Biochemist: An aspartate sits among the hydrophobic side chains of a helix in our target, a DUF3077 domain-containing protein from Pseudomonas. The binder is a nanobody, and both chains are numbered sequentially.

Target: MNNDSPFIATVALEYPAPPAVQTILDSLGQVERGALAKRLNYLAKGHGDNSADFDWGVCVGYADMLFLTGRIDSYKQEALAKHAKELRSSR

Starting nanobody: QVQLQESGGGLVQAGGSLRLSCAASGRTSGITVMGWFRQAPGKEREFVAAVLWNVGDTYNADSVKGRFTISRDNAKNTVSLQMNSLKPEDTAVYYCAALTFDSSTGKRSLYWGQGTQVTVSS

Here is the predicted structure of the unmutated complex.
């Protein structure tokens, strides 16, 4: 178990995402959608003392997790990882 | 470059409990996910549970939800699986898995352990 705040389900993306990434988010239940959106937002804007590489690794980890659990195929896994790399680069 | 070693498997009666452990060694920087899969004879390998390494979020397959708990120890590069209320249907070889991400090259890699047998007798 990881504890998410009771407000995690209300978290939305703050930055534009490609259609494939939006499709991934739309496919998740509210809690998982909010958790992923939070991590993408942190990568895009920064969060606390986290390095950009740390935030990037967390987002890649989400893509890998969704693939391993069968929620997304390898095409969507790569699309999410590519978007995370793009967000990392703009920081 | 990552080696995974499972332990804790064995024979247990239905309703019993076991705790599996998996220690990662080698170039363990960059681990993003660790988890467990299982494979019963004649079946495909299936997802059991996983943890997002850096932040601790966990996921369980529906078939084990409420009975199995995955946990991590980042300092020891170890993931564990507490298996309670075991059923004969949980009988399988359990494999530890780790995904790594190298931020300097963008390379992702998937590593598997050798597996540990869990047998649940009725």
């Amino acid at each position: 178990m990881n504890n998410d705040s009771p407000f995690i389900a209300t978290v939305a993306l703050e930055y534009p995402a490609p259609p494939a990434v939006q499709t991934i988010l739309d496919s998740l239940g509210q809690v998982e959608r909010g958790a992923l959106a939070k991590r993408l937002n942190y990568l895009a804007k920064g969060h606390g003392d986290n390095s950009a590489d740390f935030d990037w690794g967390v987002c890649v980890g989400y893509a890998d997790m969704l693939f391993l659990t069968g929620r997304i195929d390898s095409y969507k896994q790569e699309a999410l990882a590519k978007h995370a790399k793009e967000l990392r680069s703009s920081r | 470059q990552v080696q995974l070693q499972e332990s804790g498997g064995g024979l247990v009666q239905a309703g019993g409990s076991l705790r599996l452990s998996c220690a990662a060694s080698g170039r363990t920087s960059g681990i993003t996910v660790m988890g467990w899969f299982r494979q019963a004879p004649g079946k495909e390998r299936e997802f059991v549970a996983a943890v997002l390494w850096n932040v601790g979020d966990t996921y369980n397959a529906d078939s084990v939800k409420g009975r199995f708990t995955i946990s991590r120890d980042n300092a020891k590069n170890t993931v564990s699986l507490q298996m309670n209320s075991l059923k004969p249907e949980d009988t399988a070889v359990y494999y530890c898995a780790a995904l790594t991400f190298d931020s300097s090259t963008g390379k992702r890699s998937l590593y598997w352990g050798q597996g540990t047998q869990v047998t649940v007798s009725s």

Structural biologist: That is the target's Asp64, near Val60, Met65 and Leu68. All structures and binding effects here are computed, with no assay behind them.

Biochemist: Does the nanobody's R108V mutant bind more tightly than the parent sequence?

Structural biologist: No, less tightly, by prediction. Arg108 in CDR3 forms salt bridges with the target's Asp64 and Glu78 and touches Val60. Valine merely rests against Asp64, probably leaving that charge poorly satisfied.

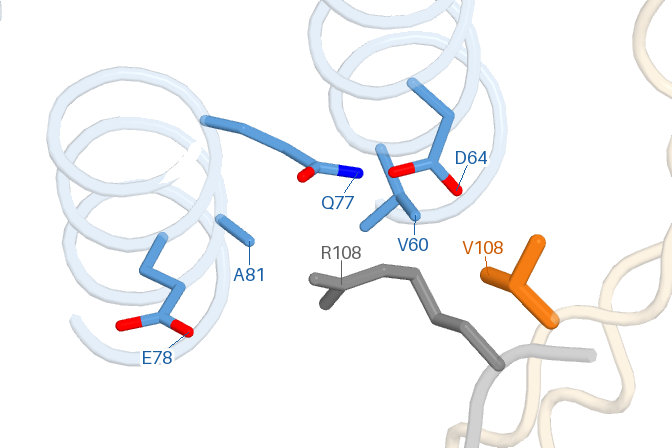
R108V near the target's Val60, Asp64 and Glu78, with the old side chain gray, the new orange and target residues blue. The close-ups each come from a single predicted structure, whose polar contacts are dashed; the text goes by what most predictions agree on, which may be fewer bonds.

Biochemist: Summarise the consequence of T58R.

Structural biologist: Predicted binding is essentially unaltered. Thr58 in CDR2 grazes the target's Asn2. Arginine hydrogen-bonds to the target's Met1, but backbone to backbone, which requires no particular side chain.

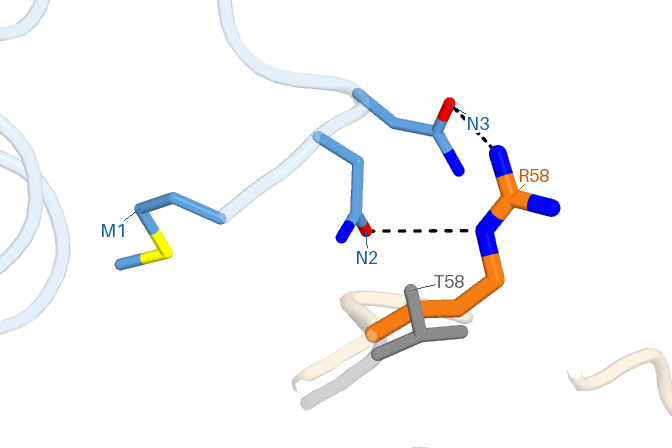
T58R beside the target's Met1 and Asn2.

Biochemist: Should I worry that T32D wrecks binding?

Structural biologist: No, the prediction hardly moves. Thr32 in CDR1 hydrogen-bonds to the target's Asp64. Aspartate instead packs against Gly61 and Asp64, perhaps offsetting the repulsion between the acids.

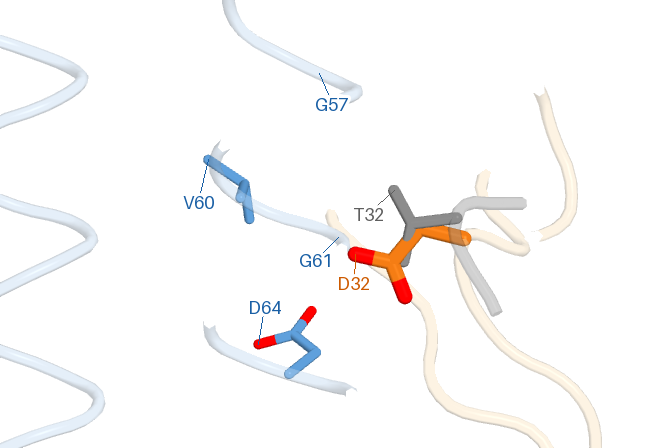
T32D near the target's Gly61 and Asp64.

Biochemist: Is V33E a tighter binder than the parent sequence?

Structural biologist: No, it is predicted to be far weaker. Val33 in CDR1 lies against the target's Gly61 and Met65. The mutant has no reliable modelled placement, but burying a charge there would plausibly be costly.

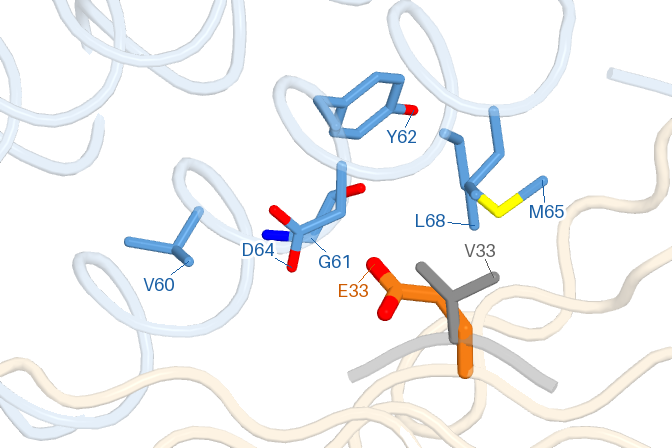
V33E with the target's Gly61, Asp64 and Met65.

Biochemist: What is the consequence of G56N?

Structural biologist: Much the same predicted binding. Neither glycine nor asparagine at this CDR2 position keeps a stable contact with the target.

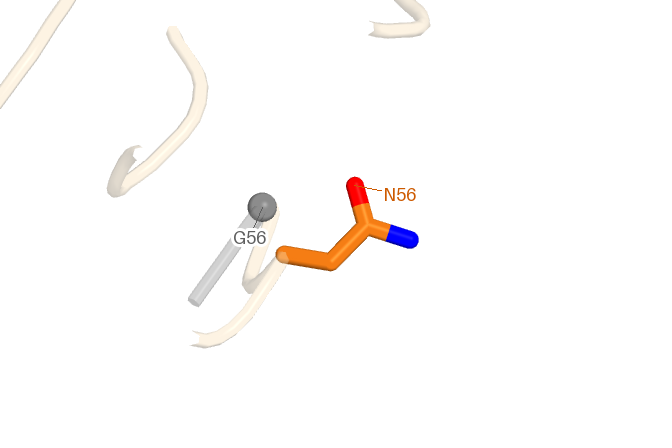
G56N, with no target residue close enough to draw.

Biochemist: Could T32E spoil binding?

Structural biologist: It seems to leave predicted binding alone. Glutamate replaces threonine's bond to the target's Asp64 with one to the Gly61 backbone and packs against Val60, which may balance the nearby like charge.

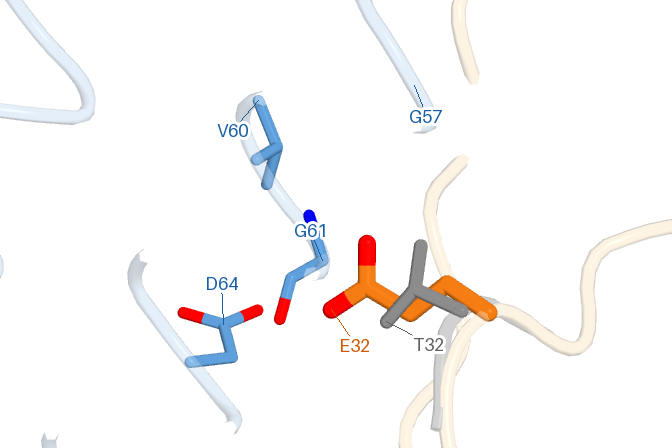
T32E near the target's Val60, Gly61 and Asp64.

Biochemist: Does N54S tighten binding?

Structural biologist: No, it should bind about as tightly. Asparagine and serine in this CDR2 position both lean on the target's Phe54, so the amide appears dispensable.

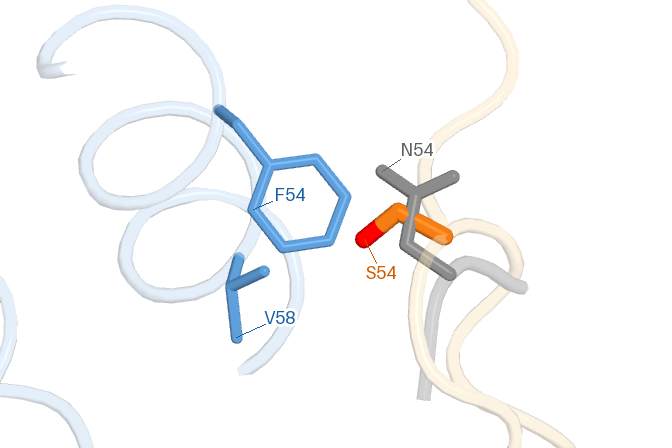
N54S beside the target's Phe54 and Val58.

Biochemist: Sum up R108S for me.

Structural biologist: Greatly enhanced binding is predicted, and this becomes the parent sequence. Serine gives up arginine's salt bridges but hydrogen-bonds to the target's Asp64. The nanobody's Lys107 takes over Glu78, while its Thr32 and Val33 settle against Asp64. A small hydroxyl apparently allows a closer fit while satisfying the acid, which valine cannot do.

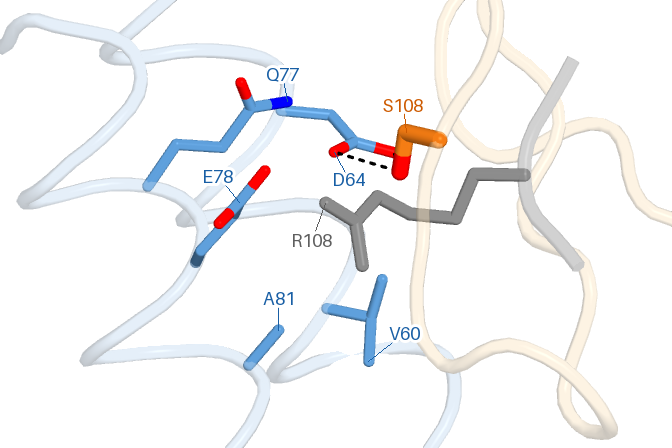
R108S near the target's Asp64 and Glu78.

Biochemist: Is V33H a danger to binding?

Structural biologist: Yes, predicted binding worsens sharply. Valine touches the target's Gly61, Asp64 and Met65. Histidine trades Asp64 for Val58, the nanobody shifts, and its Thr32 loses the bond to Asp64. The ring is probably too bulky.

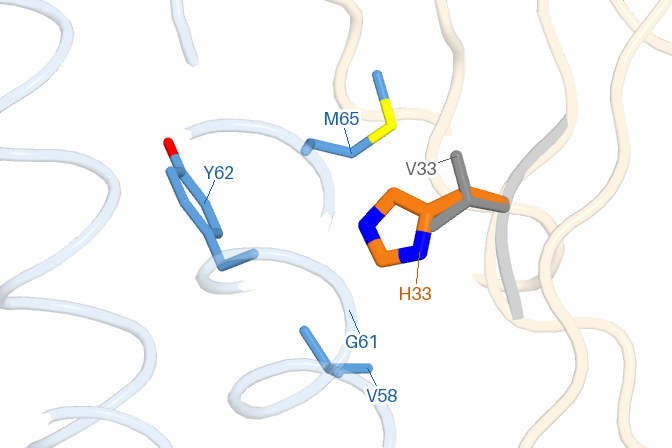
V33H near the target's Val58, Gly61 and Met65, with the old binder laid onto the new pose.

Biochemist: Does Y59Q bind more tightly than the parent sequence?

Structural biologist: Yes, more tightly in the prediction, so it is carried forward with R108S. Tyr59 in CDR2 rests on the target's Met65. Glutamine keeps that contact and adds a hydrogen bond to Arg71, suggesting that a flexible amide suits this polar edge.

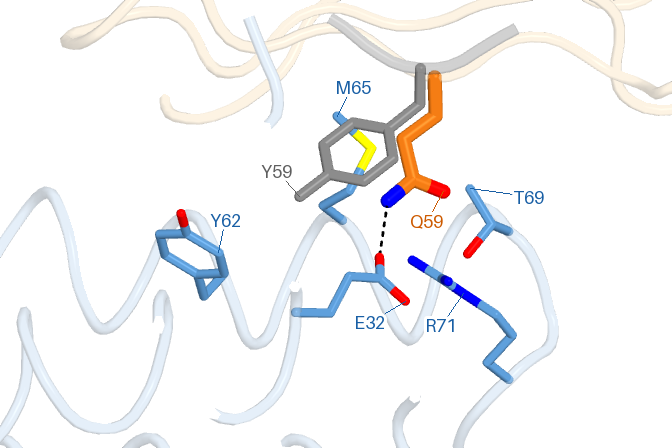
Y59Q among the target's Glu32, Met65 and Arg71.

Biochemist: And the effect of V33H on this new parent sequence?

Structural biologist: Greatly reduced predicted binding. Valine here contacts the target's Asp64 and Met65, whereas histidine contacts Gly61 and Met65. Again the nanobody moves and its Thr32 lets go of Asp64, consistent with a cramped site.

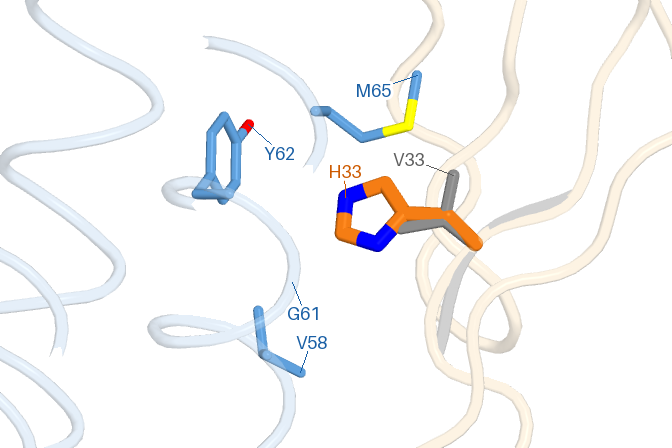
V33H near the target's Gly61 and Met65, with the old binder superposed on the new pose.

Biochemist: Should G106S concern me?

Structural biologist: No, predicted binding holds about level. Gly106 in CDR3 has no lasting contact. Serine hydrogen-bonds to the target's Lys85, but an exposed bond may gain little over bonding to water.

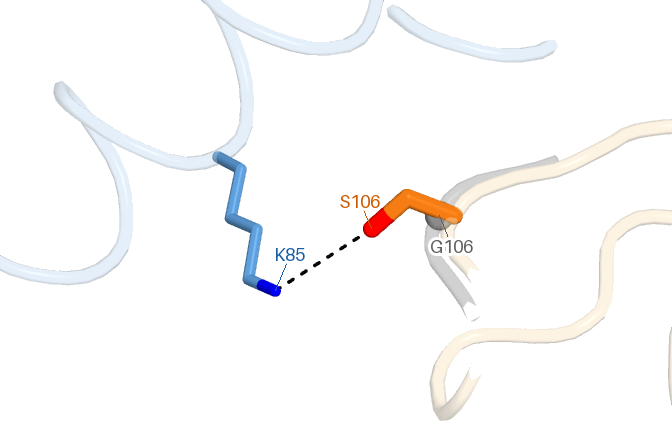
G106S beside the target's Lys85.

Biochemist: Does T32K strengthen binding?

Structural biologist: No, the prediction is far weaker. Threonine packs against the target's Gly61 and bonds to Asp64, while lysine only brushes Gly57 and Gly61, never pairing with the acid. The nanobody's Lys107 also loses the target's Glu78. Those losses may matter, since dropping the Asp64 bond alone was tolerated in the acidic mutants, albeit in an earlier parent sequence.

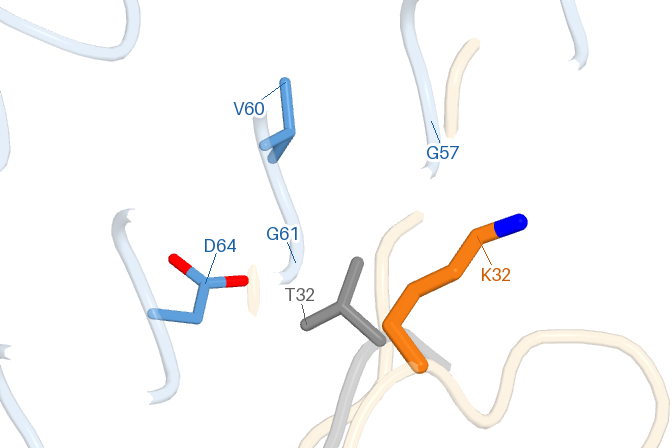
T32K near the target's Gly57, Gly61 and Asp64.

Biochemist: How would you summarise L99M?

Structural biologist: No real change in predicted binding. Leu99 in CDR3 covers the target's Asp64 and Leu68. Methionine also reaches Phe67, but either hydrophobic chain seems adequate.

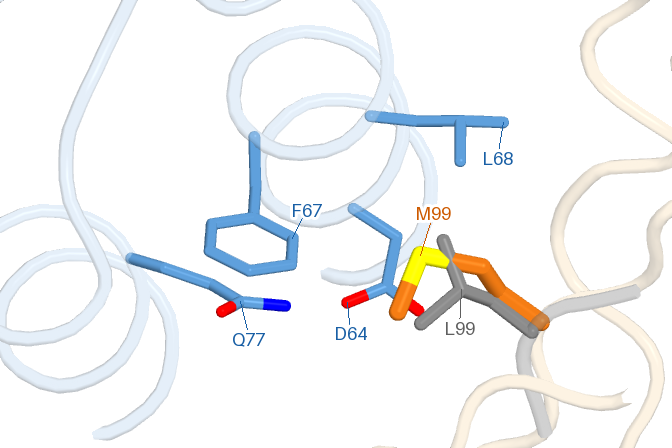
L99M against the target's Asp64, Phe67 and Leu68.

Biochemist: Might G56A damage binding?

Structural biologist: No, it is expected to make little difference. Like glycine, alanine here finds no consistent partner on the target.

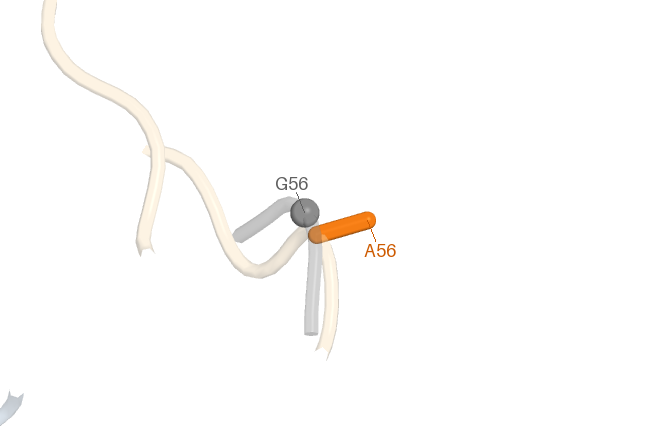
G56A, with no target residue near enough to show.

Biochemist: Does S108D bind more tightly than the parent sequence?

Structural biologist: No, far less tightly, as modelled. Serine's bond to the target's Asp64 gives way to two neighbouring negative charges, and the nanobody's Lys107 loses its salt bridge to Glu78. A new hydrogen bond to the target's Gln77 apparently cannot compensate.

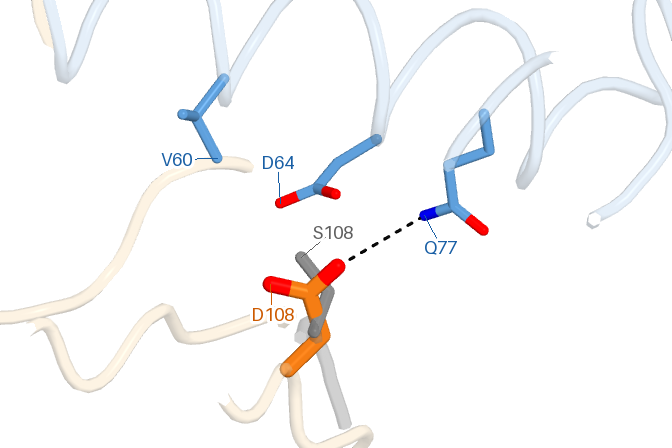
S108D near the target's Asp64 and Gln77.

Biochemist: Give me the consequence of S108E.

Structural biologist: Sharply reduced predicted binding. Glutamate also replaces serine's hydrogen bond with a like charge beside the target's Asp64, and the nanobody's Lys107 again parts from Glu78. Repulsion is the likely cause with both acids.

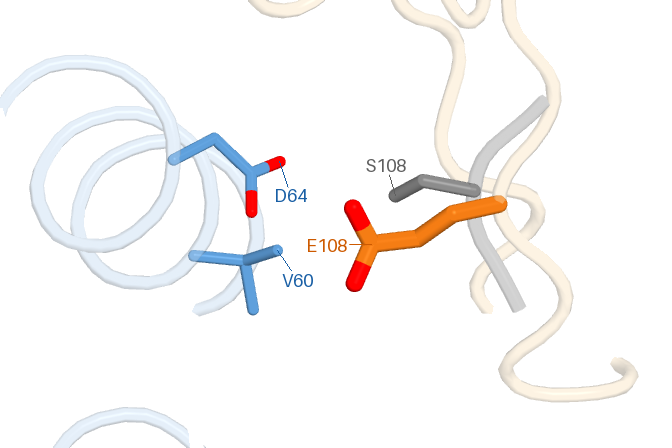
S108E near the target's Val60 and Asp64, with the old binder laid onto the new pose.

Biochemist: I'm worried G106N might wreck binding. Should I be?

Structural biologist: No, it is predicted to enhance it, and the mutation is kept. Where glycine had no steady partner, asparagine hydrogen-bonds to the backbone of the target's Ala81 and packs against Lys85. That extra reach may explain why it helps where serine does not.

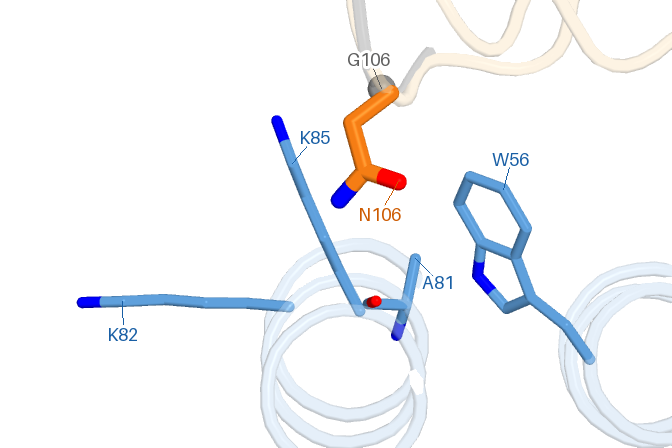
G106N beside the target's Ala81 and Lys85.

Biochemist: Which design is best overall?

Structural biologist: Y59Q+G106N+R108S, predicted to bind far better than the start, with a confidently modelled interface.

Final nanobody: QVQLQESGGGLVQAGGSLRLSCAASGRTSGITVMGWFRQAPGKEREFVAAVLWNVGDTQNADSVKGRFTISRDNAKNTVSLQMNSLKPEDTAVYYCAALTFDSSTNKSSLYWGQGTQVTVSS

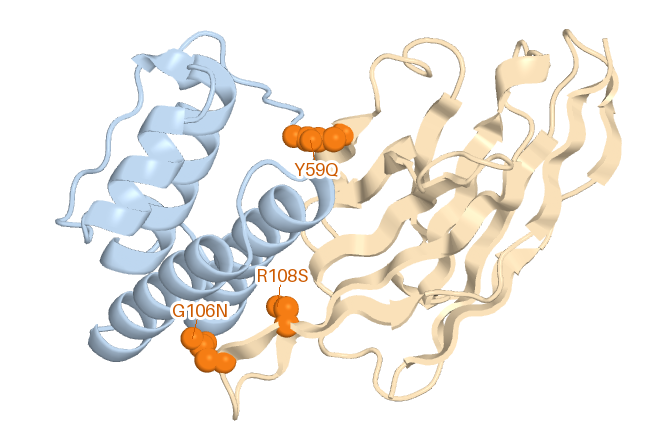
The whole final complex, with the target pale blue, the nanobody pale orange and side chains that differ from the start as orange spheres.

Biochemist: So what does this target want from a binder?

Structural biologist: The predictions favor hydrophobic cover for its helical face. The nanobody's Val33, Ala50 and Leu52 surround the target's Met65, its Phe37 and Leu99 meet Leu68, and its Phe101 lies on Trp56 and Val60. Of these, only 33 and 99 are varied: 33 prefers compact valine, while 99 accepts leucine or methionine.

For the target's Asp64, they favor small hydroxyl partners, above all the nanobody's Ser108, alongside Thr32, with its Lys107 pairing with the target's Glu78. At the edges they favor amides: the nanobody's Asn106 by the target's Ala81, and its Gln59 on Met65, where the hydrogen-bond partner is less certain, being the target's Glu32 in the final model rather than Arg71.

On the nanobody, they argue against acids or valine at 108, glutamate or histidine at 33, and lysine at 32. The mutations tried at 54, 56 and 58 make little predicted difference.